How do you grip a helix that offers so few side chains to hold? This site, on a bacterial TFIIS-type domain-containing protein, centers on a helical face rich in alanine and glycine, with hydrophobic strands alongside and glutamates at the rim. A binder has to cover the nonpolar surface while accommodating those charges.

Our starting point is a 67-residue minibinder that lays a β-sheet across the helix. Every structure and binding outcome here is computed rather than measured. Each design edits the best one so far, the incumbent, and is compared with it.

Target sequence: MKVTEKQLKARTTELNLGQLKTTTFGIKVERTVKGYVVALAYRDSTPSEILLADASAAEAHACIEGIAASTAAISAAGTSKPEFITRETFIRQTGERCPKCQTRDIHDGRVKASNGILAQLYSCSRCGIEWNSLYRLDDYMVICKTETGSNA

Starting binder: QEEISLNGPIRVYREERPDGSVRIVVVVRNDDGTLTVYVNIVNPDGSVDYGTPEIITLRELRELLRQ

## Design 1: Two leucines

Val22→Leu and Tyr50→Leu arrive with Glu3→His and Asn7→Ser. Binder Val22 rests against target Glu59, Tyr50 hydrogen-bonds to target His61 and touches Glu65, and the two loop residues lack steady partners. Would you keep this design or drop it?

Either way; predicted binding hardly shifts, so the incumbent stays. Leu22 preserves its contact, while Leu50 loses the hydrogen bond. New bonds from binder Arg14 to the target backbone may compensate.

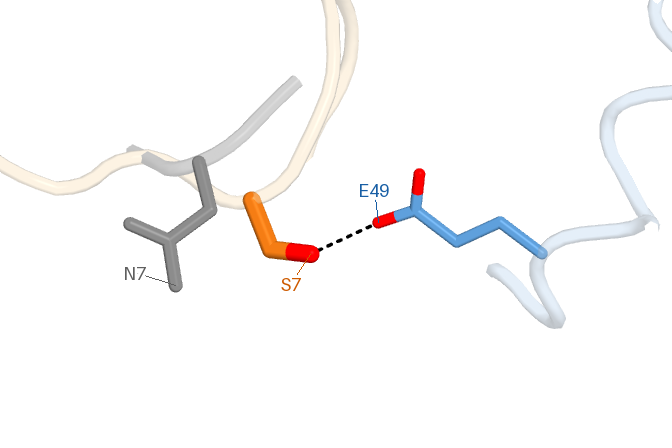
Asn7→Ser near target Glu49, with the old side chain gray, the new one orange and target residues blue. These views use one predicted model apiece and draw its polar contacts as dashes; a bond that most other predictions lack is treated as absent in the text.

## Design 2: Tryptophan in the second strand

Binder Val26 sits against target Cys63, Gly66 and Ile67, and Arg14 forms a salt bridge with target Glu59. Is binding impaired by Val26→Trp and Arg14→Asn, plus the peripheral Asn7→Gly and Gly46→Ile?

Yes, severely, in the prediction, and no reliable binding arrangement emerges. Crowding by tryptophan and removal of the salt bridge are both plausible causes, but neither is isolated.

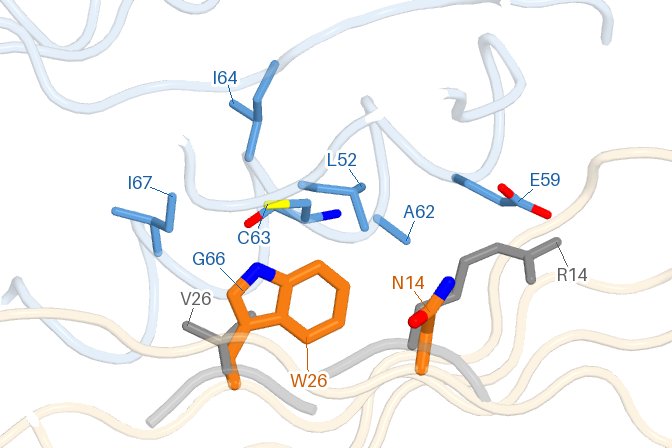
Val26→Trp and Arg14→Asn overlaid on the earlier pose, near target Glu59, Cys63 and Gly66.

## Design 3: A loop glycine

Binder Gly8 makes no lasting target contact. Should Gly8→Leu be considered a downgrade?

No, it is a predicted upgrade and becomes the incumbent. Leu8 settles against target Leu40 and Glu49, probably burying surface that glycine cannot cover. The binder also shifts, its Asn7 reaching target Ile117 and its Asn30 backbone bonding to target Arg87.

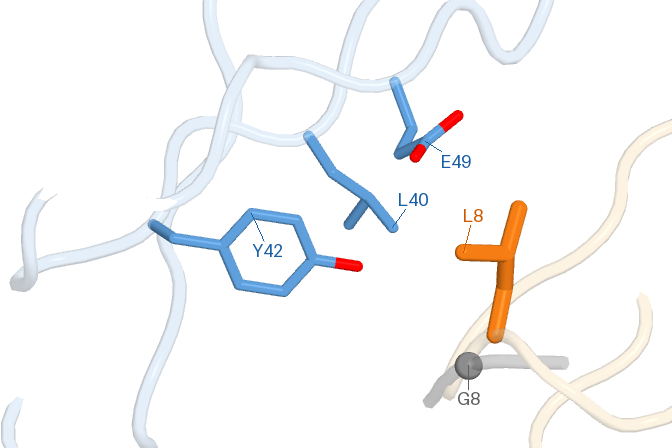
Gly8→Leu beside target Leu40, Tyr42 and Glu49.

## Design 4: Around the third strand

Binder Asp31 holds target Arg87 through a salt bridge and a backbone hydrogen bond, while Tyr38 covers target Gly66 and Ala69. Are Asp31→Tyr and Tyr38→Met, with the peripheral Val37→Ala and Asp49→Glu, better, worse or a tie?

A computed tie, so the incumbent stays. The Arg87 bonds disappear and Met38 retains only target Ala69. Binder Pro53 now meets that alanine too, perhaps offsetting the losses.

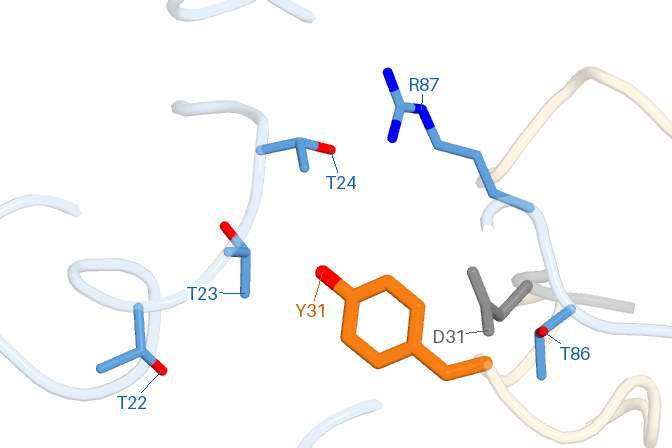
Asp31→Tyr with target Thr22, Thr23, Thr24, Thr86 and Arg87.

## Design 5: Position 31 alone

Does Asp31→Tyr by itself, replacing the partner of target Arg87, improve, impair or maintain binding?

It likely impairs it greatly. The binder moves, bringing Tyr31 to target Thr79, Lys81 and Pro82, while Pro9 leaves target Phe25 and Leu40. Since design 4 tolerates the same edit, its effect seems to depend on the accompanying changes.

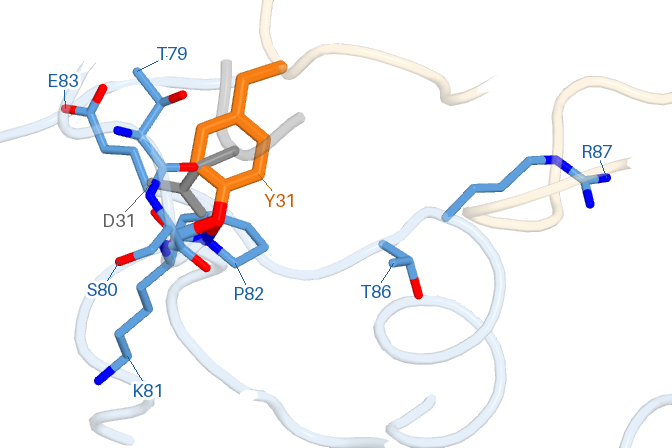
Asp31→Tyr with target Thr79, Lys81, Pro82 and Arg87.

## Design 6: A loop leucine

Binder Leu6 leans on target Leu134, away from the central helix. Would you keep Leu6→Ala or drop it?

Drop it; modelled binding suffers badly. Ala6 finds no steady partner, and bonds to target Arg87 vanish too. The leucine may be an outlying hydrophobic anchor.

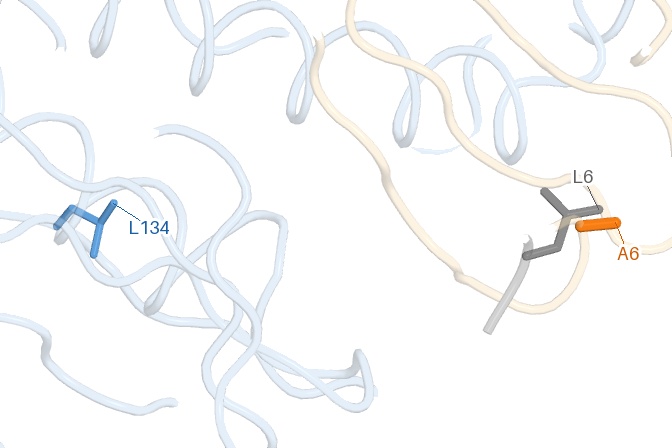
Leu6→Ala beside target Leu134.

## Design 7: Histidine in the third strand

Binder Val42 lies against target Ala58 and Glu59. Is binding impaired by Val42→His?

Yes, the predicted loss is large. His42 keeps both neighbors and adds target Ala62, but the binder shifts and its Val22 loses target Glu59. A larger, polar ring probably fits this close approach poorly.

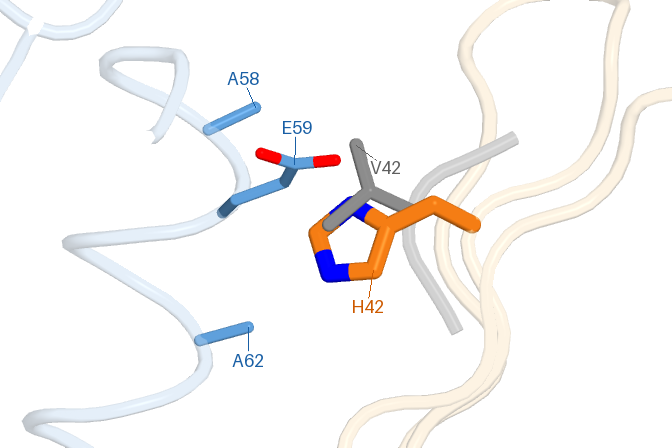
Val42→His with target Ala58, Glu59 and Ala62.

## Design 8: Across the sheet

Val12→Leu, Ile24→Trp, Tyr38→Leu and Asn7→Glu come together. Binder Val12 touches target Leu51, Leu52 and Cys63, Ile24 and Tyr38 lie on the helix, and Asn7 meets target Ile117. Is this a downgrade?

Yes, a steep predicted downgrade, with no trustworthy placement of the binder. Extra bulk at positions 12 and 24 may hold the sheet off the helix, though any of the edits could contribute.

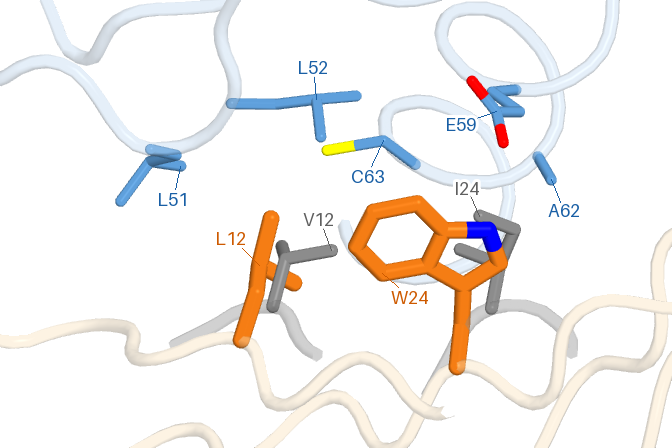
Ile24→Trp and Val12→Leu near target Leu51, Leu52, Glu59 and Cys63.

## Design 9: Two tyrosines

Binder Asn30 contacts target Ile74 and Arg87, Arg59 pairs with target Glu130, and binder Glu3 and Ile55 have no steady partners. Are Asn30→Tyr, Arg59→Asn, Glu3→Tyr and Ile55→Lys better, worse or a tie?

Worse, by prediction. In a shifted pose, Tyr30 keeps target Ile74 and bonds to the backbone of Ser70. That apparently fails to repay the lost links to target Glu130 and Arg87.

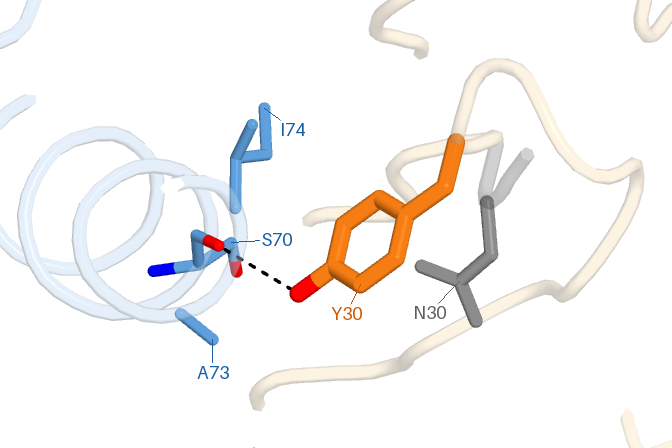
Asn30→Tyr with target Ser70, Ala73 and Ile74.

## Design 10: Charges facing the helix

Binder Leu8 touches target Leu40 and Glu49, binder Tyr38 and Val48 cover small helix residues, and Ile55 is unengaged. Do Leu8→Ala, Tyr38→Arg, Val48→Glu and Ile55→Phe improve, impair or maintain binding?

They are expected to impair it sharply. Glu48 gains a hydrogen bond to target His61, but Ala8 loses target Leu40 and Arg38 loses target Ala69 as the binder moves. Reduced nonpolar coverage is a plausible cause.

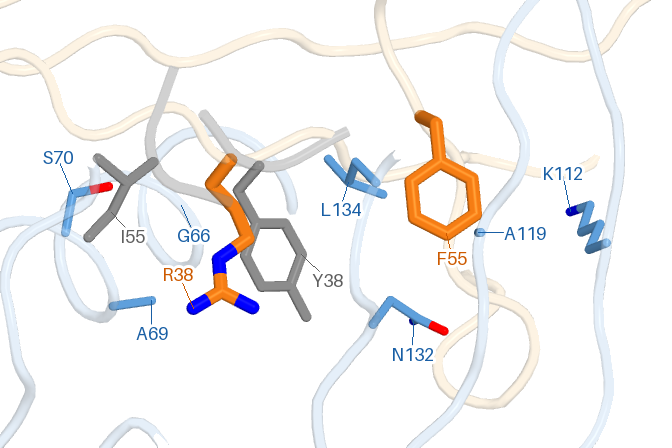
Tyr38→Arg and Ile55→Phe with target Gly66, Ala69, Lys112 and Ala119.

## Design 11: A charge reversal

Binder Glu3 has no regular target partner. Would you keep Glu3→Arg or drop it?

Drop it; predicted binding falls a long way. Arg3 is equally unengaged, yet the pose changes and contacts with target Ile117 and Arg87 go. Local contacts do not explain why.

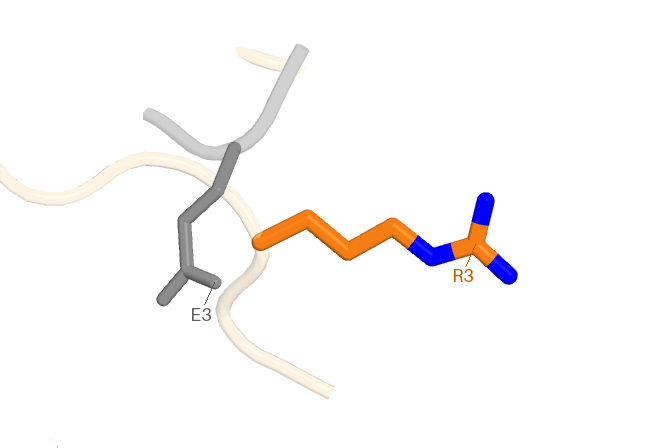
Glu3→Arg, with no target residue close enough to show.

## Design 12: A loop proline

Binder Ser5 also lacks a stable target contact. Is binding impaired by Ser5→Pro?

Yes, computed binding weakens. Pro5 gains no partner, although binder Glu3 now reaches target Lys112. Proline restricts the backbone, but the contacts leave this result unexplained.

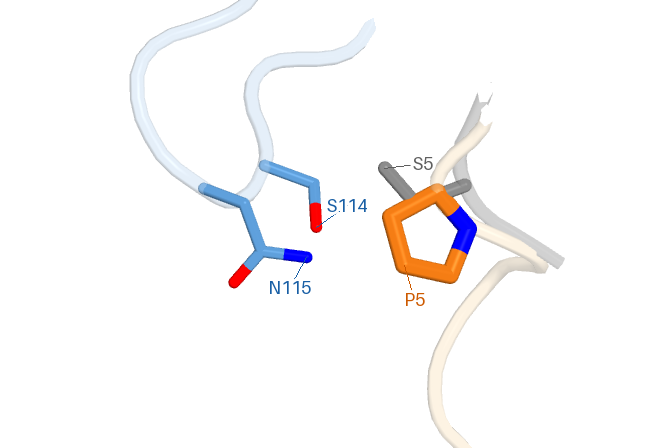
Ser5→Pro near target Ser114 and Asn115.

## Design 13: Positions 31 and 38 again

Asp31→Tyr and Tyr38→Met again replace the partners of target Arg87, Gly66 and Ala69, now alongside Glu16→Arg and Ile56→Met at unengaged positions. Should we call this a downgrade?

No, a predicted upgrade, and all four edits enter the incumbent. Met38 covers target Gly66 and Ala69, Arg16 grazes target Glu59, and Tyr31 brushes target Lys81. In the shifted pose, binder Arg14 bonds to the backbone of target Ala53 and Asp54. Swapping negative for positive charge near this acidic rim may help, but no single edit can claim the gain.

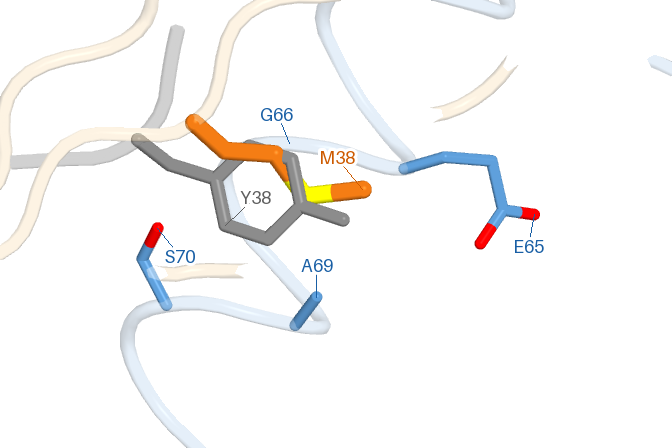
Tyr38→Met with target Glu65, Gly66, Ala69 and Ser70.

## Design 14: Trading polarity

Asn40→Met and Val42→Asp come with Leu8→Tyr and Asp32→Thr. Binder Asn40 bonds to the backbone of target Ala62, Val42 meets target Ala58 and Glu59, Leu8 touches target Glu49, and Asp32 is free. Better, worse or a tie?

Far worse in the model. Asp42 sits near target Glu59, suggesting repulsion, and Met40 gives up the hydrogen bond. The binder shifts, and its Ile24 loses target Ala62 and Cys63. The blame may be shared.

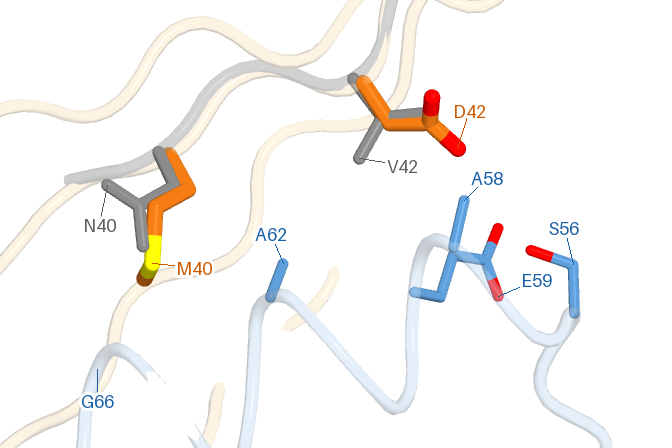
Val42→Asp and Asn40→Met near target Ala58, Glu59, Ala62 and Gly66.

## Design 15: Histidine in the second strand

Binder Val26 covers target Cys63, Gly66 and Ile67. Does Val26→His improve, impair or maintain binding?

It is predicted to impair it heavily. His26 hydrogen-bonds to target Ser70 and the helix backbone, but binder Ile24, Asn30 and Asn40 all lose packing. As with tryptophan earlier, the ring may be too large to let the sheet lie close.

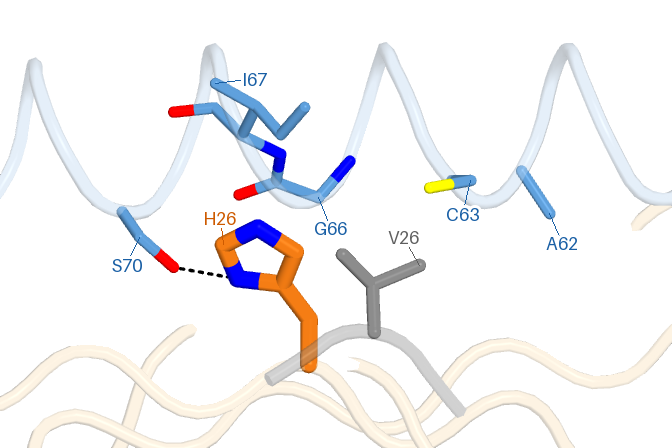
Val26→His with target Cys63, Gly66, Ile67 and Ser70.

## Design 16: Proline revisited

Binder Ser5 still has no steady partner in the current incumbent. Would you keep Ser5→Pro this time?

Either way; expected binding is about the same, and the incumbent stands. Pro5 remains unengaged, so its earlier cost seems to depend on the surrounding design.

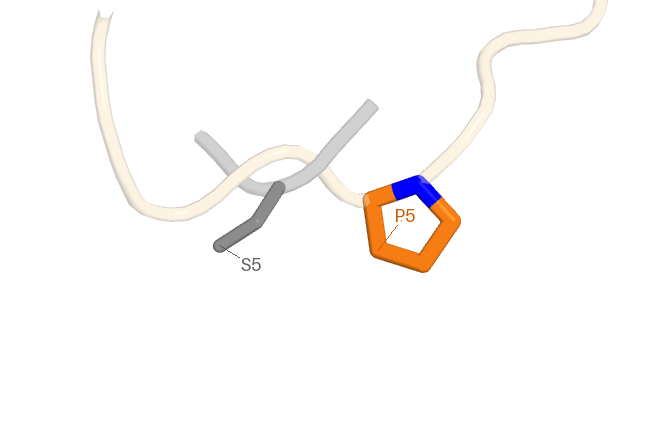
Ser5→Pro, with no target residue near enough to draw.

## Design 17: The first strand's arginines

Binder Arg14 touches target Leu52, bonds to the Ala53 and Asp54 backbone, and pairs with target Glu59, which binder Arg16 skims. Is binding impaired by Arg14→Ala and Arg16→Val, with the peripheral Ser5→Pro and Val37→Ala?

Yes, predicted binding declines. Ala14 only brushes target Leu52, and Val16 has no steady contact. Losing the arginines' polar interactions is the likeliest cause, though it is not isolated.

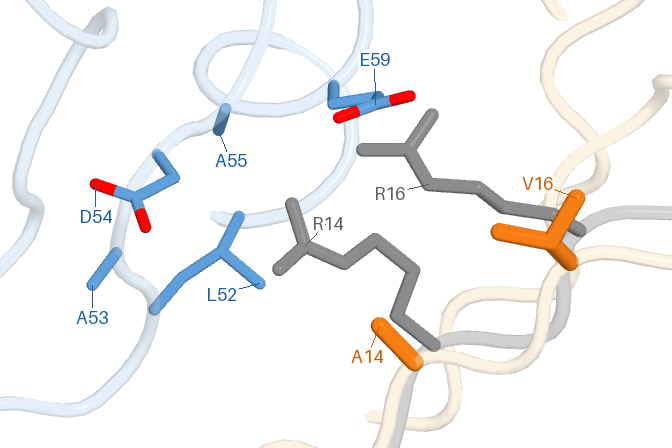
Arg14→Ala and Arg16→Val with target Leu52, Ala53, Asp54 and Glu59.

## What this target wants

The best binder is design 13, predicted to bind far better than the start. It carries Gly8→Leu, Glu16→Arg, Asp31→Tyr, Tyr38→Met and Ile56→Met.

Final binder: QEEISLNLPIRVYRERRPDGSVRIVVVVRNYDGTLTVMVNIVNPDGSVDYGTPEIMTLRELRELLRQ

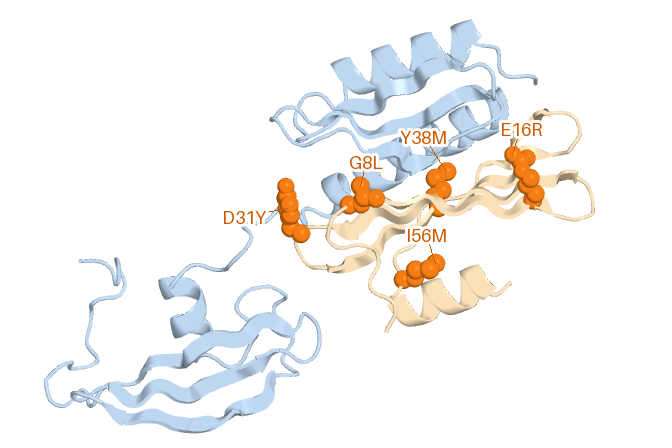
The final complex, with the target pale blue, the binder pale orange and side chains that differ from the start as orange spheres.

The predictions favor a close-fitting aliphatic face. Binder Ile10 and Val12 meet the target's hydrophobic strands, while Ile24, Val26, Val28 and Val42 follow its helix. Leucine at position 8 extends that face and is the only edit to bring a gain alone. Tyrosine or methionine at 38 can cover target Gly66 and Ala69.

At the rim, the favored design has polar side chains with specific partners: Arg14 for target Glu59 and the nearby backbone, Asn40 for the backbone of target Ala62, and Tyr50 for target His61, although that last bond appears dispensable.

The predictions disfavor histidine at binder positions 26 and 42, even when it adds contacts, as well as trimming Leu6 or reversing the charge of Glu3. Combined edits also caution against tryptophan at 24 or 26 and an acid at 42. Overall, they favor keeping the central side chains compact and nonpolar and adding reach at the edges.